Changes to an antibody Fv against a DUF4286 family protein

Our target is a DUF4286 family protein from Fastidiosibacteraceae, and the stretch shown may be one domain of it.

Target sequence: MILYQVNLEVDKGIAERYLTWLNHHKDEMLKFKGFIDANIYLDQQQTKQDQLTLSVIYQIISMDELNEYFRIHAKAMQEEGIARFGGRFHASRRILRPYNDEKAPPSPD

Starting antibody, heavy then light: VH: EVQLLESGGGLVQPGGSLRLSCAASGFTDDDNVMGWVRQAPGKGLEWVSSILKDGSNTYYADSVKGRFTISRDNSKNTLYLQMNSLRAEDTAVYYCAKGDYGDYALYLQYWGQGTLVTVSS VL: DIQMTQSPSSLSASVGDRVTITCRASQYILSRLNWYQQKPGKAPKLLIYSADTLASGVPSRFSGSGSGTDFTLTISSLQPEDFATYYCQQQLPMKYTFGQGTKVEIK

Modelled complex:
């Protein structure tokens, strides 16, 4: 199982419109093969005055399905966001796997 | 109720210009898409152009890019299509259409009755 | 641009028949596929949006299915008022490409 994390910085002037769109966009993403779940998280520690900071975390069966998404579909999905909102948002991405698949959990602090 | 009323159609020579208008009324939602769809006599529907509410994002069919300009005036609730360098193949009924911007889907729920544009010598 | 191909171009059917119309996209469009009905001399009317969702006021004899590239409109029991031309339409990315239409005629 893989987590695909999309980190977003969105101009506050469009934040309501962007979140309305994003809520449906994440549900459409679940129609891709191997996409199991999608959730939106607002950054609890908002440090930027002009921007809303948030993440979408997708749960995906494996890297094979995520790589198929990147090869076939990702360009079209990213182009839709750019066409709709232009330069009023920024995205960065992480791909995460469970820690317990390879190592013992970190020592408690 | 939602109403769309097109105007500005008529007869024009090839190479000429024409400006279509679409007066919209009867809706309160802030987030919408509007556009133009045309239908040549005896032919199917052809999407022409779309514009988002704030006017910042416009889209055109390849057949009209560089010749047609879509715009809107939200203070008048009016959609425009400026058509330049008109050709015989632009002859059609031009429909104004509006999407009811719900959860995410962009579809054309509301349609005007159309205005005829004839491009002929 | 994405090409939308409808099949058949026309069909003849009797009242009470089940009618099936197909639409194929040249590229993957998820469920961003809408269906419209148009009667002669009238503006189009939305029937189905997002591939399978009935528009408000549309009779339940209409249904849609499919995703990706292959989509179907079904009329379960054809009524006299259903004689019209049917169009599929896609909107990815923010473009509204129509199919060429399917004319449904009475037998």
């Amino acid at each position: 199982m893989i987590l695909y994390q999309v980190n977003l910085e969105v101009d506050k002037g469009i934040a309501e419109r962007y979140l309305t769109w994003l809520n449906h966009h994440k549900d459409e993403m679940l129609k891709f093969k191997g996409f199991i779940d999608a959730n939106i998280y607002l950054d609890q520690q908002q440090t930027k005055q002009d921007q809303l900071t948030l993440s979408v975390i997708y749960q995906i069966i494996s890297m094979d399905e995520l790589n198929e998404y990147f090869r076939i579909h990702a360009k079209a999905m990213q182009e839709e966001g750019i066409a709709r909102f232009g330069g009023r948002f920024h995205a960065s991405r992480r791909i995460l796997r469970p820690y317990n698949d390879e190592k013992a959990p970190p020592s408690p602090d | 109720e939602v109403q769309l009323l097109e105007s500005g159609g008529g007869l024009v020579q090839p190479g000429g210009s024409l400006r279509l208008s679409c007066a919209a009324s009867g809706f309160t939602d802030d987030d919408n898409v509007m556009g133009w769809v045309r239908q040549a006599p005896g032919k199917g529907l052809e999407w022409v152009s779309s514009i988002l509410k704030d006017g910042s994002n416009t889209y055109y069919a390849d057949s009209v890019k560089g010749r047609f300009t879509i715009s809107r005036d939200n203070s008048k609730n009016t959609l425009y299509l400026q058509m330049n360098s008109l050709r015989a193949e632009d002859t059609a009924v031009y429909y104004c259409a509006k999407g009811d911007y719900g959860d995410y889907a962009l579809y054309l729920q509301y349609w005007g009755q159309g205005t005829l544009v004839t491009v002929s010598s | 641009d994405i090409q939308m191909t409808q099949s058949p171009s026309s069909l003849s059917a009797s009242v009470g028949d089940r009618v099936t119309i197909t639409c194929r996209a040249s590229q993957y469009i998820l469920s961003r596929l809408n269906w419209y009905q148009q009667k002669p001399g009238k503006a189009p009317k939305l029937l189905i949006y997002s591939a399978d969702t009935l528009a408000s006021g549309v009779p339940s004899r209409f249904s849609g299915s499919g995703s990706g590239t292959d989509f179907t409109l079904t009329i379960s029991s054809l009524q006299p008022e259903d004689f019209a031309t049917y169009y599929c339409q896609q909107q990815l990315p923010m473009k509204y490409t129509f199919g060429q239409g399917t004319k449904v005629e009475i037998k």

Nothing here comes from an assay: the structures and the binding outcomes alike are computed by a structure prediction model.

1. Each chain is numbered straight through from its own first residue. The first mutant carries two changes, heavy D31Q in the first heavy CDR loop and light Y28W in the first light one. The incumbent, which is the starting antibody, has no pose the model trusts, so we can't say what D31 or Y28 touches. The D31Q and Y28W variant is predicted to bind the target less tightly than the incumbent, which stays. The mutant has no trustworthy pose either. Q31 gives up a negative charge and W28 is a bulkier aromatic, but no contacts tell us which matters.

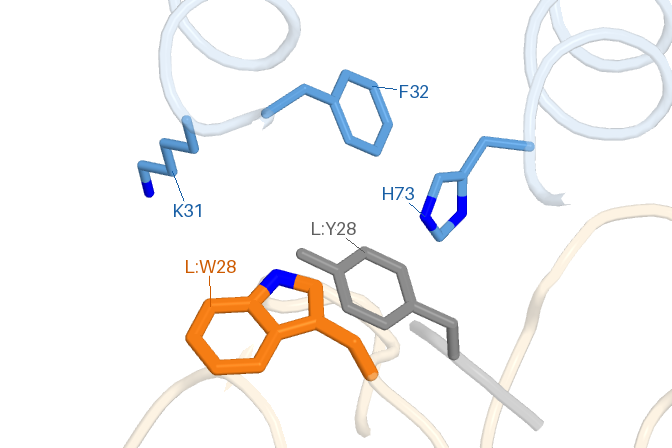
Close-up of light Y28W, old side chain gray and new one orange, with target residues K31, F32 and H73 in blue. Dashes in these pictures mark polar contacts in a single prediction; only those that persist from model to model count as bonds in the text.

2. Next comes a single change, light R32F, also in the first light CDR loop. It swaps a long, positively charged side chain for a flat, greasy ring. What R32 touches is still unknown. The predicted effect of R32F on binding is detrimental, and the incumbent stays. F32 gets no reliable pose, so the contacts are silent. Losing the positive charge is a plausible reason, no more.

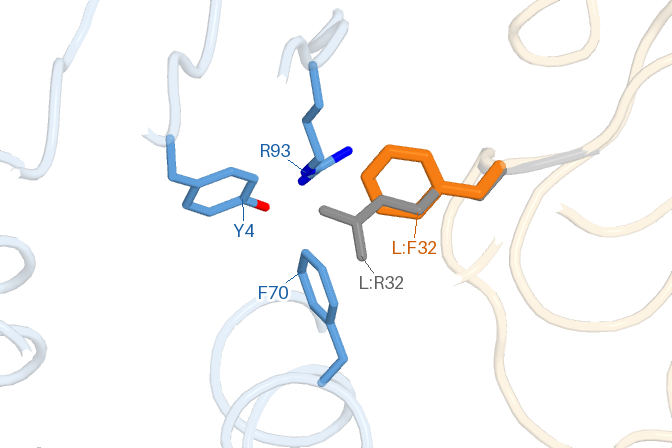
Close-up of light R32F, the old binder laid onto the new pose, with target residues Y4, F70 and R93.

3. This mutant has two light-chain changes: R32M again removes the arginine, and L92F puts an aromatic ring in the third light CDR loop. Neither old residue has a dependable contact to report. Introducing R32M and L92F together is predicted to lower binding to the target, so the incumbent stays. The new side chains are no better placed by the model. Arginine's charge is lost here too, which may contribute, but the pair can't be pulled apart.

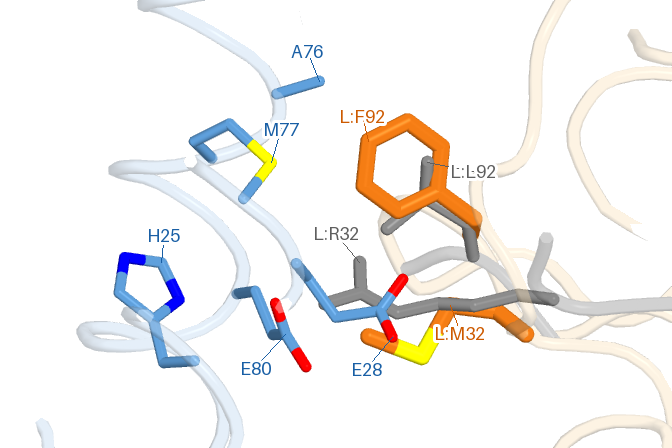
Close-up of light R32M and L92F, with target residues H25, E28, A76, M77 and E80.

4. Now two heavy-chain changes: D31I in the first CDR loop and Y104G in the third. One trades an acid for a greasy branched side chain, the other strips a large aromatic down to nothing. The old contacts remain unresolved. The D31I and Y104G variant is predicted to bind the target less tightly than the incumbent, which holds its place. With no confident placement afterwards, we can only suspect that lost charge, lost bulk or both are to blame.

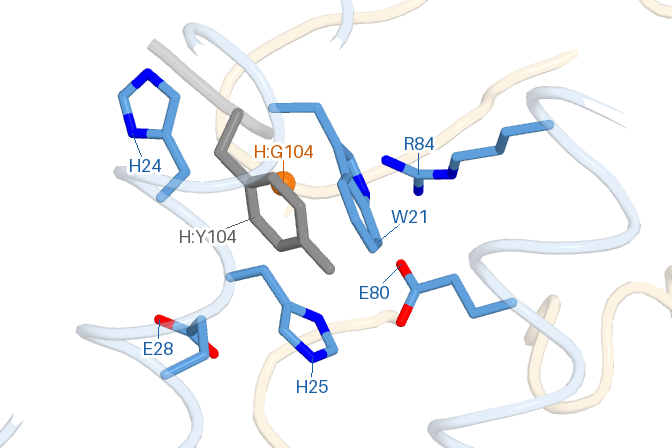
Close-up of heavy Y104G, with target residues W21, H24, H25, E28, E80 and R84.

5. Light L30V is a small change in the first light CDR loop: both side chains are greasy, and valine is the shorter. L30's partners are not yet visible. The predicted effect of L30V on binding is detrimental, and the incumbent stays. V30 has no reliable pose. Perhaps the shorter side chain fills its space less well, but no contact is there to confirm it.

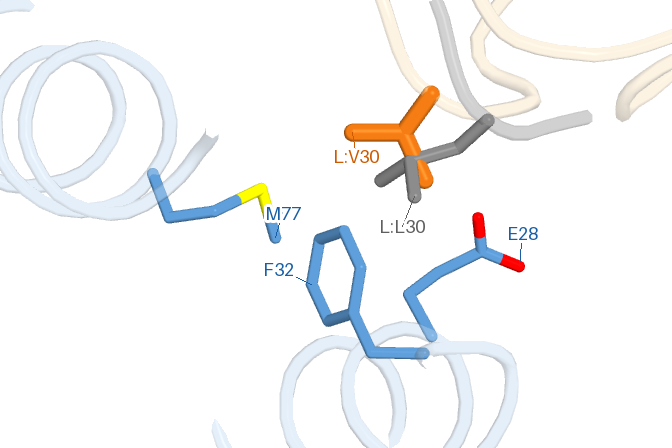
Close-up of light L30V, with target residues E28, F32 and M77.

6. This mutant pairs heavy Y101F, in the third heavy CDR loop, with light P93G, in the third light one. The first removes a hydroxyl and the second removes proline's rigid ring. What Y101 and P93 touch is unknown. Introducing the pair is predicted to raise binding to the target, and this mutant becomes the incumbent. Contacts now appear: F101 lies against the target's R84, and the backbone of G93 hydrogen-bonds to E80. Glycine's flexibility may help that bond form, but the two changes arrive together and the credit stays shared.

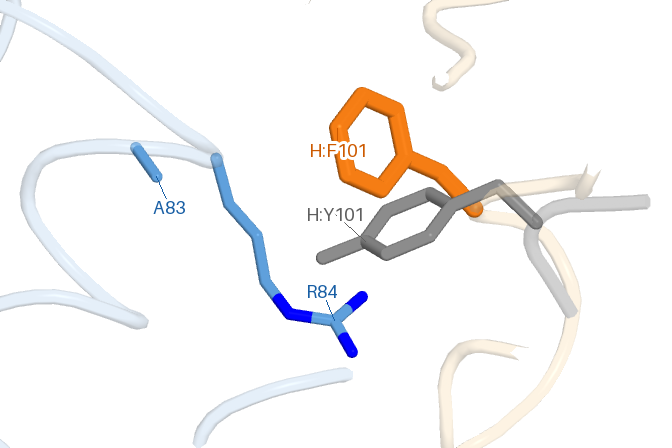
Close-up of heavy Y101F, the old binder laid onto the new pose, with target residues A83 and R84.

7. Heavy L52E sits in the second heavy CDR loop. L52 packs against A83 of the target, and the change puts a charged acid where a greasy side chain was. The L52E variant is predicted to bind the target about as tightly as the incumbent, which is kept. E52 still packs on A83 and adds a hydrogen bond to its backbone, while light L92 now packs on A76. One reading is that the new polar contact pays for the lost greasiness.

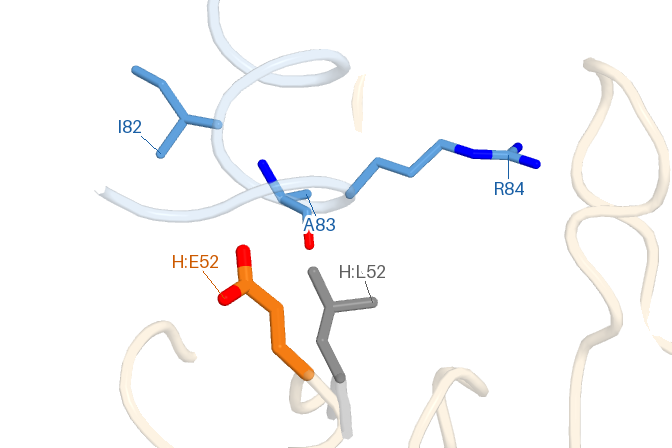
Close-up of heavy L52E, with target residues I82, A83 and R84.

8. At the same position we try heavy L52V. The incumbent's L52 rests on A83, and valine is greasy too, only smaller. The predicted effect of L52V on binding is favorable, and we have a new incumbent. V52 touches A83 just as leucine did, so the contacts don't explain the gain. A more compact side chain may simply suit a small alanine better.

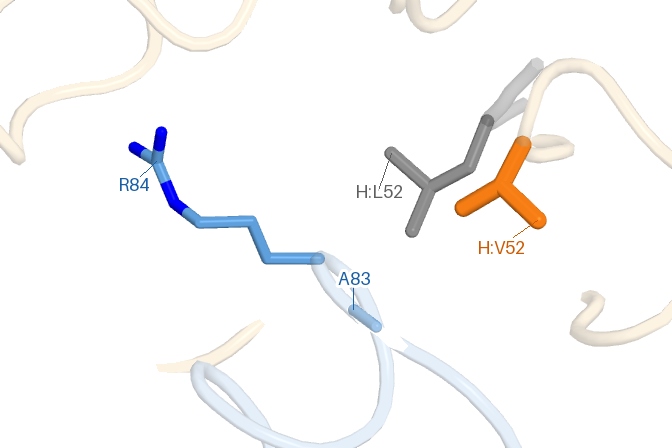
Close-up of heavy L52V, with target residues A83 and R84.

9. Heavy Y104T goes into the third heavy CDR loop. Y104 packs on H24 and E28, and threonine is much smaller, with no ring. Introducing Y104T is predicted to leave binding to the target intact, and the incumbent stays. T104 keeps its packing on both H24 and E28, and neighboring heavy D103 now packs on H24 as well. The retained contacts may be why losing the ring costs so little.

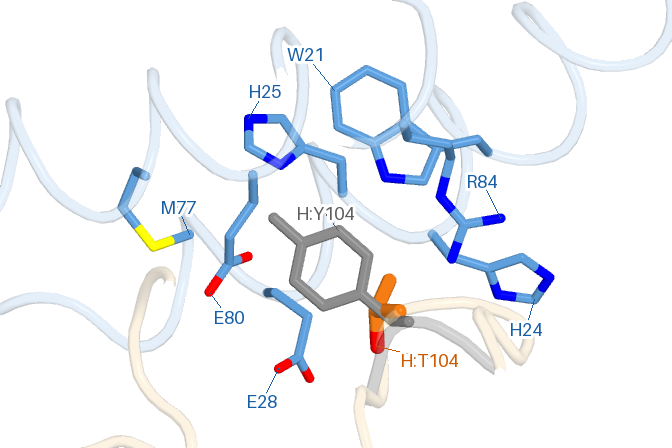
Close-up of heavy Y104T, with target residues W21, H24, H25, E28, M77, E80 and R84.

10. Two changes again: heavy Y104N and light L30T. Y104 packs on H24 and E28, while L30 packs on K31, F32 and M77. The Y104N and L30T variant is predicted to bind the target less tightly than the incumbent, which remains. The model no longer places either residue with confidence. Polar threonine is a poorer match than leucine for greasy F32 and M77, which may be part of it, but asparagine's share can't be separated out.

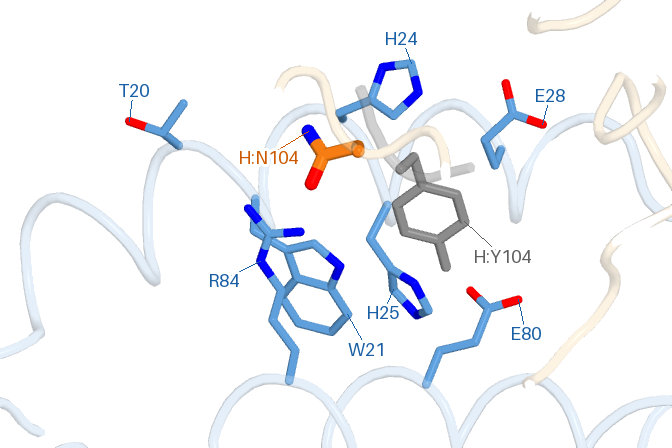
Close-up of heavy Y104N, with target residues T20, W21, H24, H25, E28, E80 and R84.

11. Light L92W returns to the third light CDR loop. L92 only grazes H73, A76, M77 and E80, and the change brings in the largest aromatic side chain. The predicted effect of L92W on binding is neutral, and the incumbent stays. W92 packs on F32, H73, A76 and M77; light Y28 gains packing on H73; and heavy Y59 packs on and hydrogen-bonds to E79. Against that, the backbone bond from light G93 to E80 disappears, which may offset the gains.

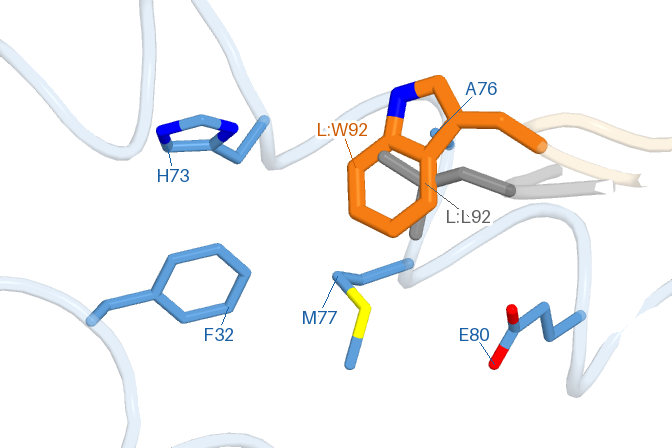
Close-up of light L92W, with target residues F32, H73, A76, M77 and E80.

12. Same position, light L92Y. The old leucine still makes only light contact with H73, A76, M77 and E80, and tyrosine offers a ring with a hydroxyl. Introducing L92Y is predicted to raise binding to the target by a large margin, and it takes over as incumbent. Y92 packs on H73, A76 and M77 and hydrogen-bonds to H73. On the heavy chain, V33 reaches A83, N57 reaches I82 and Y59 reaches E79. Lost are V52's packing on A83, light Y28's bond to the backbone of K31 and G93's backbone bond to E80. Combining a ring with a polar group seems to suit this patch.

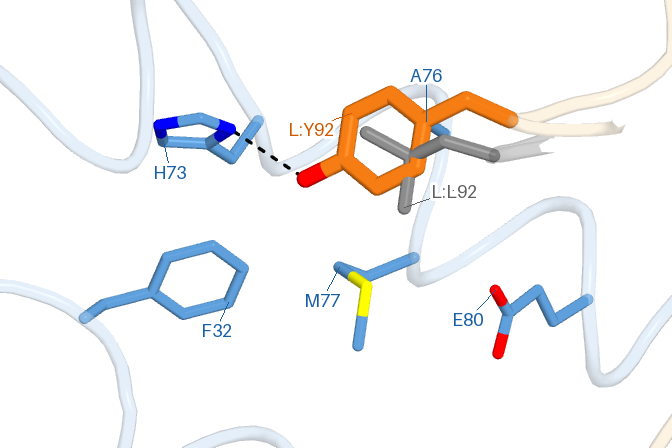
Close-up of light L92Y, with target residues F32, H73, A76, M77 and E80.

13. Here heavy Y104T comes back, joined by its neighbor A105S. In the present incumbent Y104 packs on W21 and H24, and A105 just skims R84. The Y104T and A105S variant is predicted to bind the target more tightly than the incumbent, and replaces it. T104 packs on H24, H25 and E28, while S105 still only skims R84. Heavy V52 is back on A83 and D103 packs on H24. Threonine's smaller size may let the loop sit closer, though this mutant alone doesn't divide the credit.

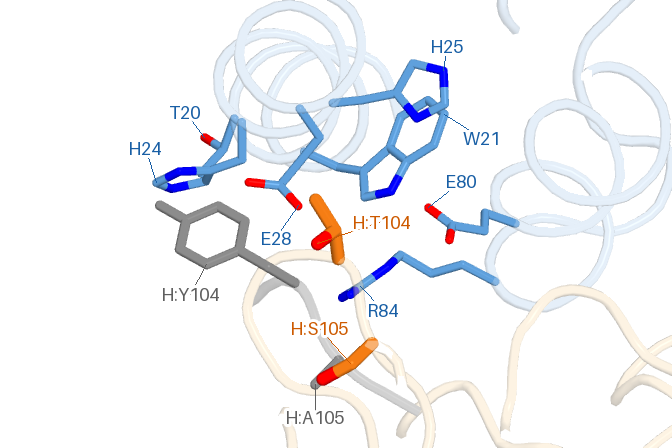
Close-up of heavy Y104T and A105S, with target residues T20, W21, H24, H25, E28, E80 and R84.

14. Heavy T104Y puts the tyrosine back and leaves S105 alone. T104 packs on H24, H25 and E28. The predicted effect of T104Y on binding is detrimental, and the incumbent stays. Y104 packs on W21 and H24 again, and both V52's packing on A83 and D103's packing on H24 go. With S105 in place, then, threonine is favored over tyrosine at 104, perhaps because the bulkier ring crowds its neighbors.

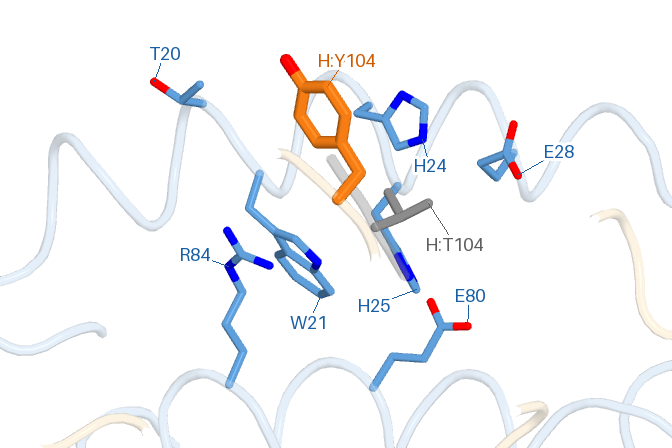
Close-up of heavy T104Y, with target residues T20, W21, H24, H25, E28, E80 and R84.

15. This mutant adds a hydroxyl in one place and removes one in another: heavy F101Y and light Y92F. F101 packs on A83 and R84; Y92 packs on H73, A76 and M77 and hydrogen-bonds to H73. Introducing the two is predicted to lower binding to the target severely, so the incumbent stays. Y101 keeps only R84. F92 packs on F32, H73, A76 and M77 but has no hydrogen bond, and heavy D54 loses its bond to the backbone of G87. The missing bond to H73 is a likely contributor, though the changes aren't isolated.

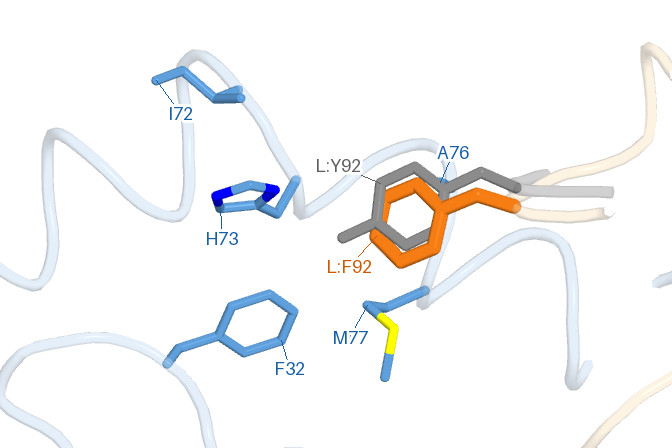
Close-up of light Y92F, with target residues F32, I72, H73, A76 and M77.

16. Now heavy S105G with light Y92K. S105 skims R84, and Y92 has the packing and hydrogen bond we've just seen. The S105G and Y92K variant is predicted to bind the target less tightly than the incumbent, which stays. K92 keeps the bond to H73 and packs on H73 and A76, but not M77; G105 still skims R84. Light Y28 gains packing on K31 and a bond to its backbone, and G93's backbone bond to E80 returns. Heavy V33, D54 and N57 lose their contacts with A83, G87 and I82. Lysine has no aromatic ring, which may explain part of the loss.

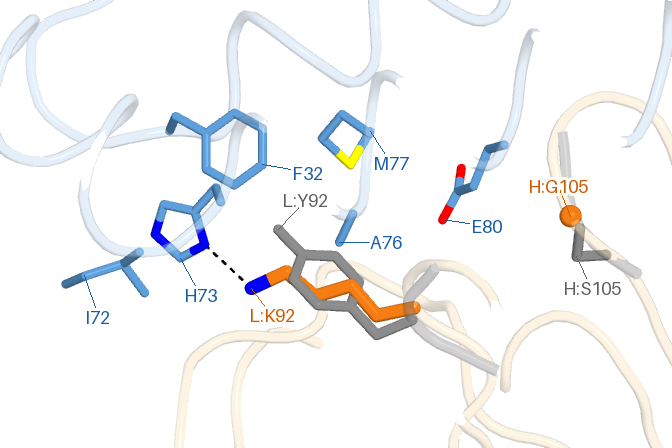
Close-up of light Y92K and heavy S105G, with target residues F32, I72, H73, A76, M77 and E80.

17. Back to the first light CDR loop with light R32I. We can now see what R32 does: it packs on E28 and forms salt bridges with E28 and E80. Isoleucine is greasy and uncharged. The predicted effect of R32I on binding is strongly detrimental, and the incumbent stays. I32 has no trustworthy pose. The simplest inference is that two target acids lose their positively charged partner.

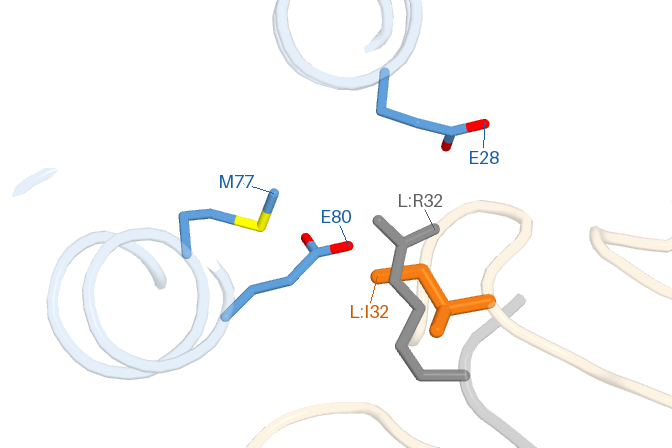
Close-up of light R32I, with target residues E28, M77 and E80.

18. Light R32M is tested on its own this time, against those same contacts with E28 and E80. Methionine is long and flexible but carries no charge. Introducing R32M is predicted to lower binding to the target by a wide margin, and the incumbent stays. M32 packs on M77, light L30 packs on E28 and light S31 hydrogen-bonds to K31. Heavy V33, D54 and N57 lose their contacts with A83, G87 and I82. Greasy packing evidently doesn't make up for the missing salt bridges in the model.

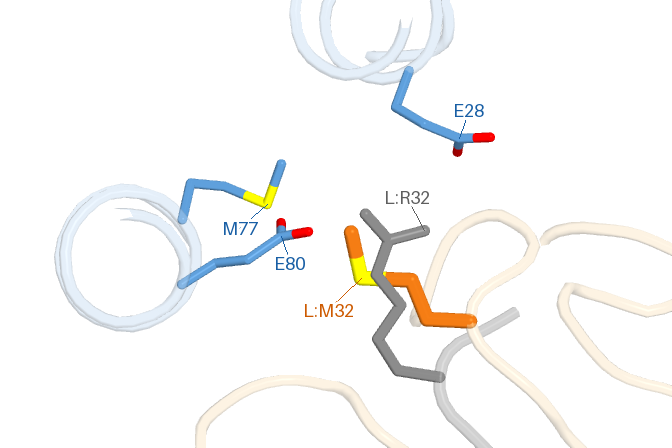
Close-up of light R32M, with target residues E28, M77 and E80.

The best design overall is the mutant from paragraph 13, predicted to bind far better than the starting antibody, and its modelled interface is confident.

Final antibody, heavy then light: VH: EVQLLESGGGLVQPGGSLRLSCAASGFTDDDNVMGWVRQAPGKGLEWVSSIVKDGSNTYYADSVKGRFTISRDNSKNTLYLQMNSLRAEDTAVYYCAKGDFGDTSLYLQYWGQGTLVTVSS VL: DIQMTQSPSSLSASVGDRVTITCRASQYILSRLNWYQQKPGKAPKLLIYSADTLASGVPSRFSGSGSGTDFTLTISSLQPEDFATYYCQQQYGMKYTFGQGTKVEIK

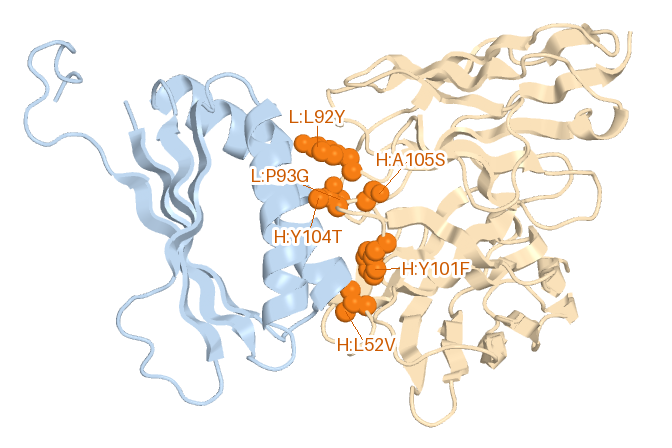
The whole final complex, target pale blue and binder pale orange, with the side chains that differ from the start as orange spheres.

So what does this target want from a binder? The predictions favor, above all, a positive charge at light 32, facing E28 and E80. Phenylalanine, isoleucine and methionine all do worse there. At light 92 they favor tyrosine, which packs on H73, A76 and M77 and hydrogen-bonds to H73. Leucine is far weaker and tryptophan only matches leucine; phenylalanine and lysine also lose, but always in company with another change.

Light 30 seems to want leucine's full greasy length against F32 and M77: valine alone is worse, and threonine is worse alongside a second change. Heavy 52 favors a small greasy valine on A83. Heavy 104 favors threonine by H24, H25 and E28, clearly so once S105 is present; before that, threonine and tyrosine come out even. What S105 itself adds is unknown.

Heavy F101 packs on A83 and R84, but it arrives with light G93, so neither has proven its worth alone. Heavy D31 forms salt bridges with R17 and R88 in the final model. Its replacements both lose, each with a partner change, so keeping the acid is sensible rather than settled. Heavy D54 and S56 hold the backbone of G87.

What the predictions advise against is removing the charge at light 32, giving up either the ring or the hydroxyl at light 92, and trimming the leucine at light 30.